The binder covered a largely helical, arginine-rich surface of a MerR family transcriptional regulator from Actinomycetes, taking in an aromatic patch and a neighbouring basic loop. All structures and outcomes described here were computed rather than measured, so they remain unverified predictions.

Target sequence: MGLPSDRLSIGDVASSIGLSVHALRYFEREGLLLRPIERAGSKHRMYDASDVDWLLLINRFRESGMPIATIRQFAQLVRSGPGNEADRLQILRAHEAAIEQKIATLRENLDVIRTKVAIYADHVAHGTAVGVWSPRPSSQQEDDERSRGETHDGSKEKES

Starting design, a 70-residue minibinder: QSASENLKQLEIYKKQYPEEYEEFMKTIGPKYLDDDDDDDDDDEDDKLLDLFVAFLYYMWDRGNHNLPVR

In silico complex, binder last:
Amino acid sequence: MGLPSDRLSIGDVASSIGLSVHALRYFEREGLLLRPIERAGSKHRMYDASDVDWLLLINRFRESGMPIATIRQFAQLVRSGPGNEADRLQILRAHEAAIEQKIATLRENLDVIRTKVAIYADHVAHGTAVGVWSPRPSSQQEDDERSRGETHDGSKEKES
Amino acid sequence: QSASENLKQLEIYKKQYPEEYEEFMKTIGPKYLDDDDDDDDDDEDDKLLDLFVAFLYYMWDRGNHNLPVR
Repeated sequence: MGLPSDRLSIGDVASSIGLSVHALRYFEREGLLLRPIERAGSKHRMYDASDVDWLLLINRFRESGMPIATIRQFAQLVRSGPGNEADRLQILRAHEAAIEQKIATLRENLDVIRTKVAIYADHVAHGTAVGVWSPRPSSQQEDDERSRGETHDGSKEKES
Repeated sequence: QSASENLKQLEIYKKQYPEEYEEFMKTIGPKYLDDDDDDDDDDEDDKLLDLFVAFLYYMWDRGNHNLPVR
């Protein structure tokens, strides 16, 4: 390690925030950082605590679905200095709304799944076929399948 | 994952998403092959892994959210 004690290597940063060095280079090359990363005489990247805090933030933006172009725009606003906080807020509010919409969609999907779970749990417990999907054969097979349903009582008419 | 295993995954994804890879290489991909970047570990395999990770992020950003991205 040839870095000053208050500096971190790219490997140390990657380990601390749970990303690969390749992801950190991607963030840098895509213009998402607040400042150029300093290099030691050996050309190793030198990060400080504020760089790590920023990387943590933008990675949370990315993980939650903020487009890279939007993250870049946000970073540009921060690099420009104080006075544009309303523009930053607008970006954050738009992303908040997008996340809320994803949560609402996932909750709707979960409700559908929960309904199916309840139906199938009842059928497993009681052996009924009501409300479960079955293969949809031809009209002849459909009539035969209705007659041939397996029940716990064992009296089942088989049809071809 | 070894570097060799990750590079095999790049080839698989290039075959699975050829139009996306082509668009990626027309837009942002070339900068990941540029030798201007003075990285600590800047050999040929490392550049290909940088390219692979960038391609995954590109596809994820465009709605392919089932891809692993680190």

At the start, the binder's third helix laid Leu49 and Val53 against target His22, and Ala54 and Tyr57 against target Tyr26. On the same helix, Asp50 paired with target Arg25 and Arg29, and Asp61 hydrogen bonded to the backbone of target Ile68. Lys31 and Tyr32 of the second helix met target Glu30, while the acidic loop between these helices faced target Arg25, Arg29, Arg39 and Arg45.

Trial 1. With Y32R, L49F and R70M, the binder was predicted to hold the target far less firmly than the starting design, which remained the current lead. Binder Tyr32 had rested against target Tyr26 and Arg29 and hydrogen bonded to Glu30; arginine offered only a salt bridge to Glu30, and neighbouring binder Lys31 lost its contacts. Binder Phe49 still met target His22, and Met70 gained backbone hydrogen bonds to target Ser20. Disruption around position 32 seemed the likeliest cause, though it was not isolated.

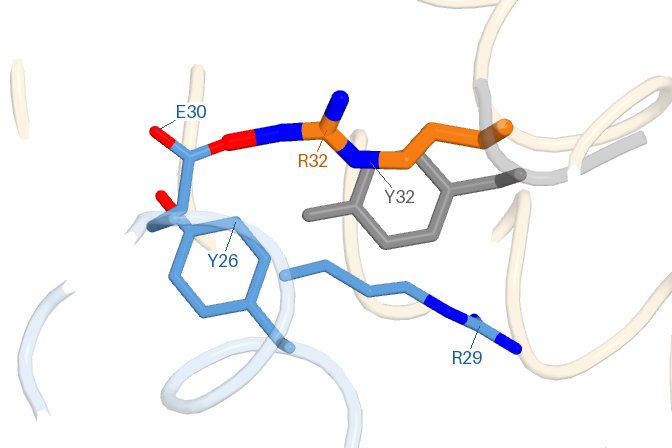
Y32R beside target Tyr26, Arg29 and Glu30, with the old side chain in gray, the new one in orange and target residues in blue. Only one of the repeated predictions is pictured each time, with dashes for its possible hydrogen bonds; only those that persist from model to model count as bonds in the text.

Trial 2. Flagging K31D, Y32D and Y57D: predicted to be far looser than the current lead. The variant could not be placed reliably, so its contacts were unknown. Aspartates at 31 and 32 would face the target's negative Glu30, and the third edit removed a ring that had lain against target Ala23, Tyr26, Phe27 and Arg62. Either change could have hurt.

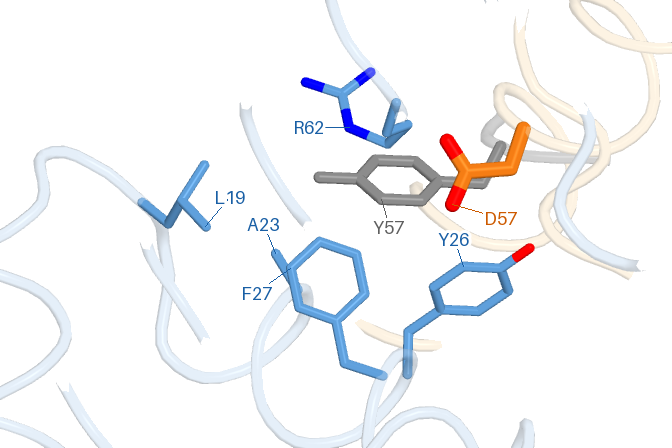
Y57D laid onto the earlier design's pose, near target Ala23, Tyr26, Phe27 and Arg62.

Trial 3. If I had to sum up the prediction for D42L, Y57F and W60R in a word, it would be neutral. In the binder's loop, Leu42 found a new contact with target Arg25, and on the third helix Phe57 kept the tyrosine's partners. Binder Trp60 had only grazed target Arg62 and Glu63, whereas arginine put a like charge beside Arg62. A gain and a penalty may have cancelled. The edits were not kept.

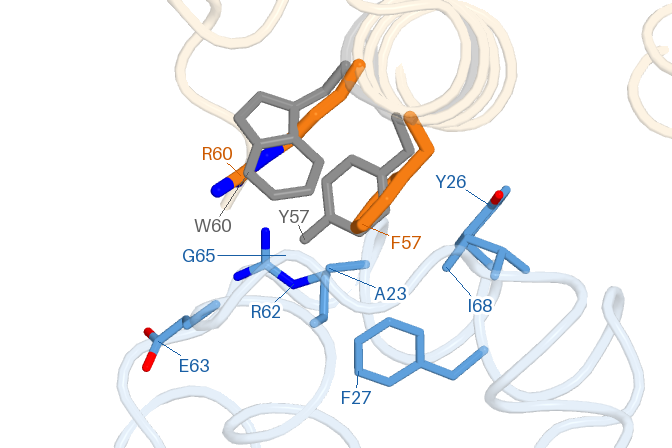
Y57F and W60R with target Tyr26, Phe27, Arg62 and Glu63.

Trial 4. With D38E, D61R and V69A, the modelled binder held the target much less firmly, and no dependable placement emerged. Binder Asp38 had bonded to target Arg39 through its backbone, and Val69 had hardly reached target Arg62. That left the loss of binder Asp61, with its hydrogen bond to target Ile68, as the main suspect.

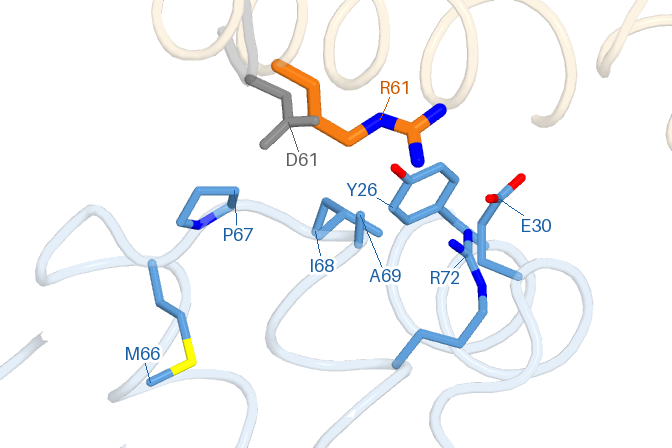
D61R near target Met66, Pro67, Ile68 and Arg72.

Trial 5. Flagging W60E: probably tighter than the current lead, by prediction. Where the tryptophan had made only glancing contact from the third helix, binder Glu60 lay against target Arg62 and formed a salt bridge with it. Binder Tyr57 slipped off target Phe27, but the charge pairing apparently outweighed that. This lone edit was carried forward.

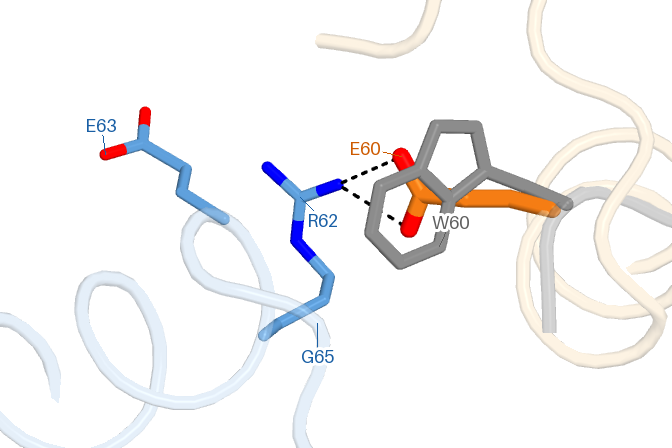
W60E with target Arg62, Glu63 and Gly65.

Trial 6. In a word, D38P, Y57F and R70K were computed to be neutral. Binder Pro38 exchanged a faint touch on target Arg39 for contact with Lys43 and a backbone hydrogen bond to His44. Binder Phe57 reached target Phe27, while Lys70 stayed bonded to target Ser20 but lacked the arginine's salt bridge to Glu63. These exchanges may have balanced, and the current lead stood.

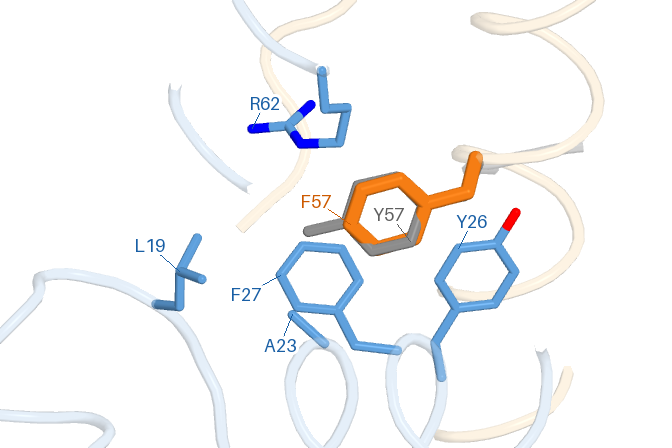
Y57F among target Ala23, Tyr26, Phe27 and Arg62.

Trial 7. With Y57F, P68E and V69I, the binder was expected to hold the target about as firmly as before. Binder Phe57 met target Ala23, Tyr26 and Arg62 just as tyrosine had, suggesting that the hydroxyl was dispensable. In the binder's tail, position 68 still had no lasting partner and position 69 still only brushed target Arg62. Nothing was carried forward.

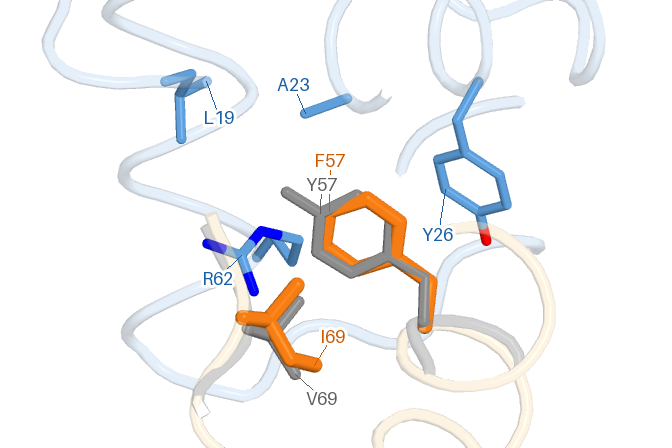
Y57F and V69I with target Leu19, Ala23, Tyr26 and Arg62.

Trial 8. Flagging D42Y, D43S and Y57F: modelled as tighter than the current lead, which this variant replaced. Binder Asp42 had lacked a stable partner, but tyrosine lay against target Arg25 and hydrogen bonded to Arg29. Nearby, binder Asp39 engaged target His44, and Asp40 made a backbone hydrogen bond with target Ser42. Binder position 43 stayed out of contact, and Phe57 added target Phe27.

Because Y57F had appeared only in neutral variants until then, the loop edits were the likelier source of the gain. Tyrosine suits an arginine-rich surface, offering both a flat ring and a hydroxyl, but its share was not separated from that of binder Ser43.

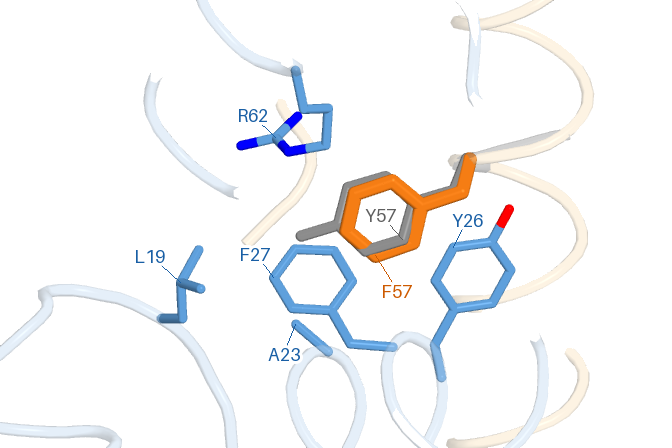
Y57F beside target Leu19, Ala23, Tyr26, Phe27 and Arg62.

Trial 9. My one word for the predicted effect of Q1M would be neutral. The binder's first residue made no sustained contact as either glutamine or methionine. Binder Asp50 and Glu60 lost some packing against target His22 and Arg62, respectively, at no evident cost. The edit was not kept.

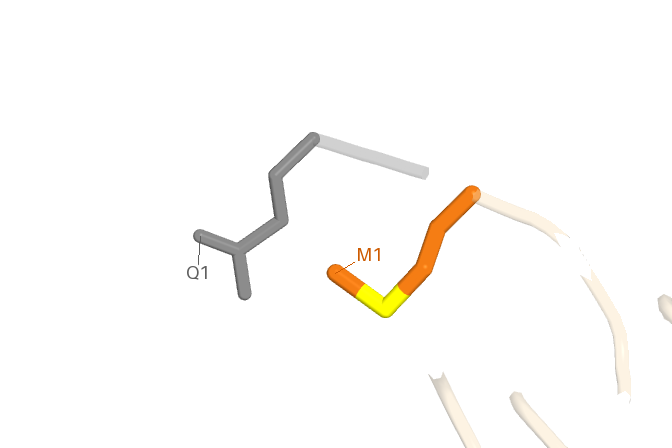
Q1M with the old binder laid onto the new pose and no target residue close enough to draw.

Trial 10. With D41Y, D61Y and R70M, the predicted hold on the target was far weaker. Binder position 41 still touched target His44. Binder Tyr61, however, leaned on target Pro67 in place of the hydrogen bond to Ile68, and Met70 let go of target Ser20. Binder Phe57 and Glu60 also lost some packing, so the bulky ring at 61 may have unsettled that end of the helix.

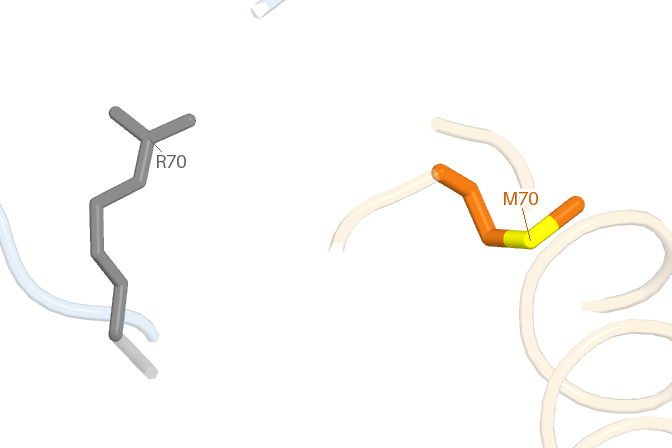
R70M with the old binder laid onto the new pose and no target residue within drawing range.

Trial 11. Flagging N6I, D35P and V69I: computed to be tighter than the current lead, and all were carried forward. The contacts did not explain this. Binder Ile6, in the first helix, stayed out of contact, Pro35 newly skimmed target Arg29, and Ile69 grazed target Arg62 as valine had. Binder Phe57 even lost target Phe27. Proline might have stiffened the loop, but that was conjecture.

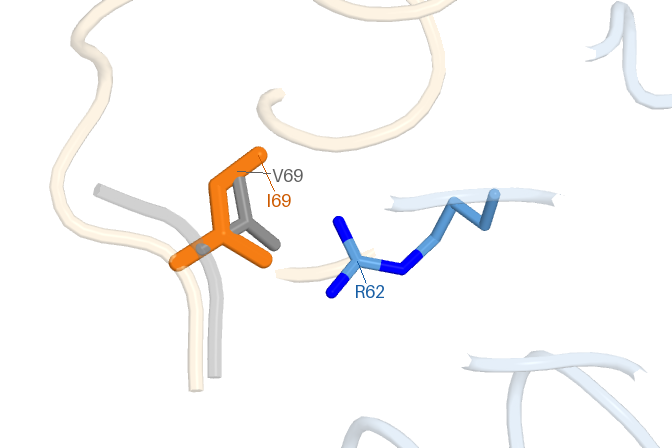
V69I near target Arg62.

Trial 12. Summed up briefly, the prediction for E60S, D61W and R70M was much worse. Binder Ser60 gave up the salt bridge to target Arg62, and Met70 lost the hydrogen bond to target Ser20. Binder Trp61 spread over target Arg62, Pro67, Ile68 and Ile71 but made no bond to the Ile68 backbone. Broader packing apparently could not replace these polar contacts.

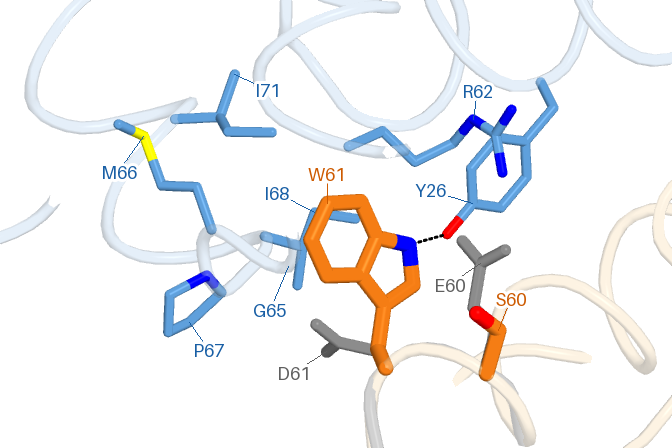
D61W and E60S with target Arg62, Pro67, Ile68 and Ile71.

Trial 13. With F57E, the binder was predicted to grip the target far less firmly. Glutamate kept contact with target Tyr26 and formed a salt bridge to Arg62, but lost the ring's packing against Ala23 and Arg62. The binder's loop also loosened from target Ser42 and His44. As a lone edit, this suggested that the partly nonpolar patch needed a ring more than another charge pair.

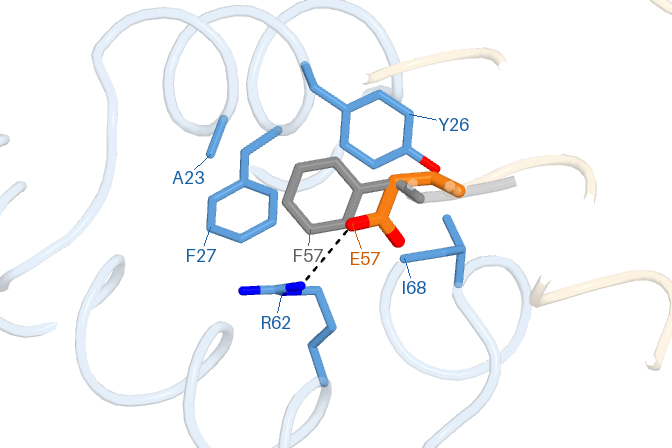
F57E among target Ala23, Tyr26, Phe27 and Arg62.

Trial 14. Flagging D39L: expected to be looser than the current lead. Binder Asp39 had nestled against target Lys43 and His44, hydrogen bonding to the latter, whereas leucine found no lasting partner. Binder Asp40 also came away from target Ser42, and Asp46 lost its salt bridge to target Arg25. A small acidic side chain probably helped seat this stretch against the target's basic loop.

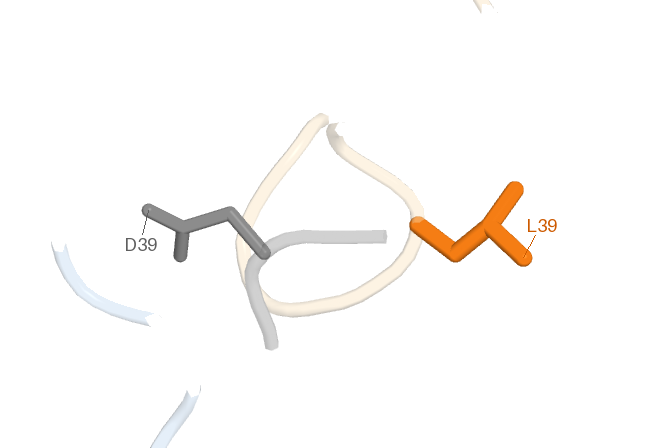
D39L with the old binder laid onto the new pose and no target residue near enough to show.

Trial 15. If I had to sum up D61L, the computed verdict would be far worse. Leucine touched target Pro67 and lost both the packing and the hydrogen bond at Ile68, while binder Glu60 lost packing against target Arg62. Leucine resembles aspartate in shape, but its side chain cannot accept a hydrogen bond from a backbone amide. This trial isolated position 61, and the same explanation fitted the earlier arginine, tyrosine and tryptophan variants.

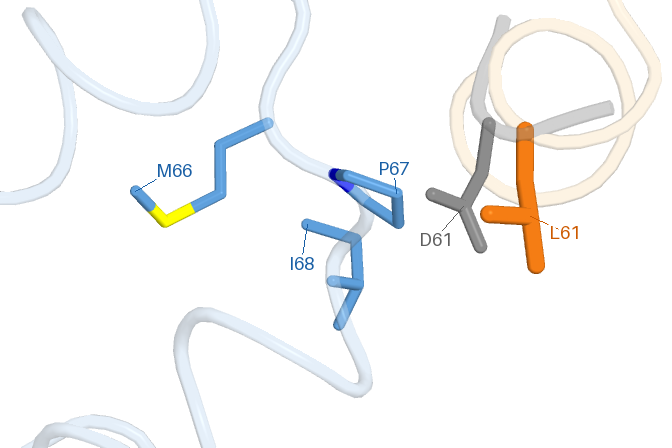
D61L with target Met66, Pro67 and Ile68.

Trial 16. With A54E, F57L and D61V, the modelled hold was far less firm, and the binder's position was too uncertain to read contacts from. Removing binder Asp61 might have been enough. The variant also lost the ring at 57 and put a longer, charged side chain where binder Ala54 had fitted against target Tyr26.

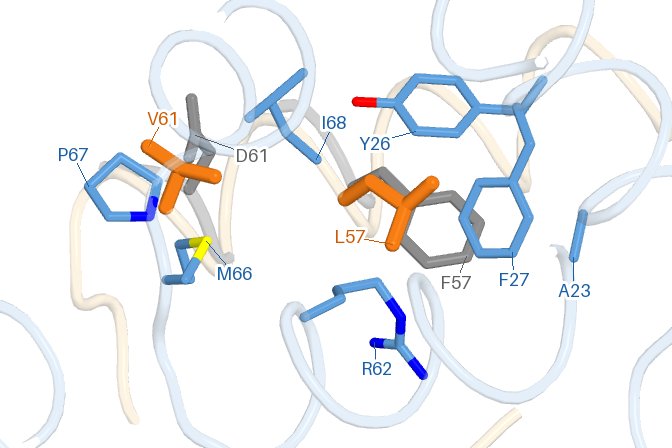
F57L and D61V laid onto the earlier design's pose, near target Tyr26, Arg62, Pro67 and Ile68.

Trial 17. Flagging D40L, D50L and A54M: predicted to be much looser than the current lead, with no trustworthy arrangement of the complex. Binder Asp50 had hydrogen bonded to target His22 and paired with Arg25 and Arg29, roles that leucine could not fill. Binder Met54 may have crowded target Tyr26, and Leu40 may have disturbed the contact with target Ser42. Their effects could not be separated.

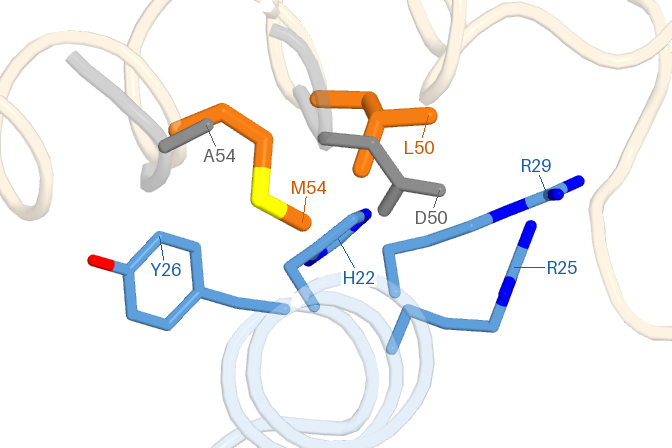
D50L and A54M with target His22, Arg25, Tyr26 and Arg29.

The best design overall came from trial 11 and was predicted to be far better than the start. It carried N6I, D35P, D42Y, D43S, Y57F, W60E and V69I.

Final sequence: QSASEILKQLEIYKKQYPEEYEEFMKTIGPKYLDPDDDDDDYSEDDKLLDLFVAFLFYMEDRGNHNLPIR

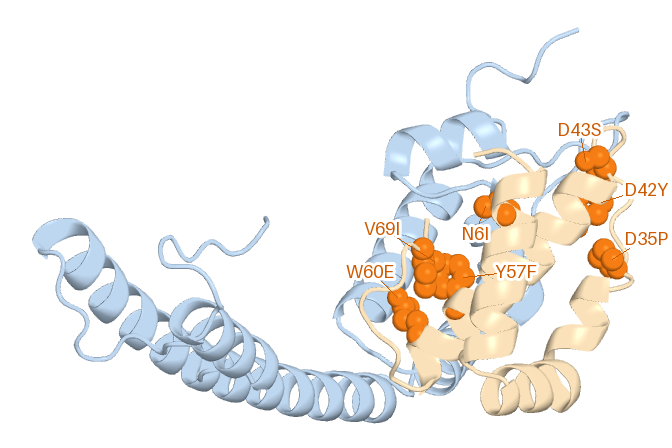
The whole final complex, with the target in pale blue, the binder in pale orange and side chains that differ from the start as orange spheres.

Against this target, the predictions favored a binder with a compact nonpolar face surrounded by acidic side chains. Single edits gave the clearest support for aspartate at binder position 61 to meet the backbone of target Ile68, glutamate at 60 for target Arg62, an aromatic ring at 57 over target Ala23 and Tyr26, and aspartate at 39 for target His44. Grouped edits and contacts more tentatively favored binder Asp50 and Tyr42 against target Arg25 and Arg29, binder Lys31 and Tyr32 beside target Glu30, and a small residue at binder position 54. Nonpolar residues at binder positions 49 and 53 covered target His22, and binder Asp37, never edited, paired with the target's arginines.

The predictions argued against trading the hydrogen bond at binder position 61 for bulk, putting an acid at 57, or making position 39 nonpolar. Even on this basic surface, they favored negative charge only at particular sites, and preferred a ring where the target offered a patch to lie against.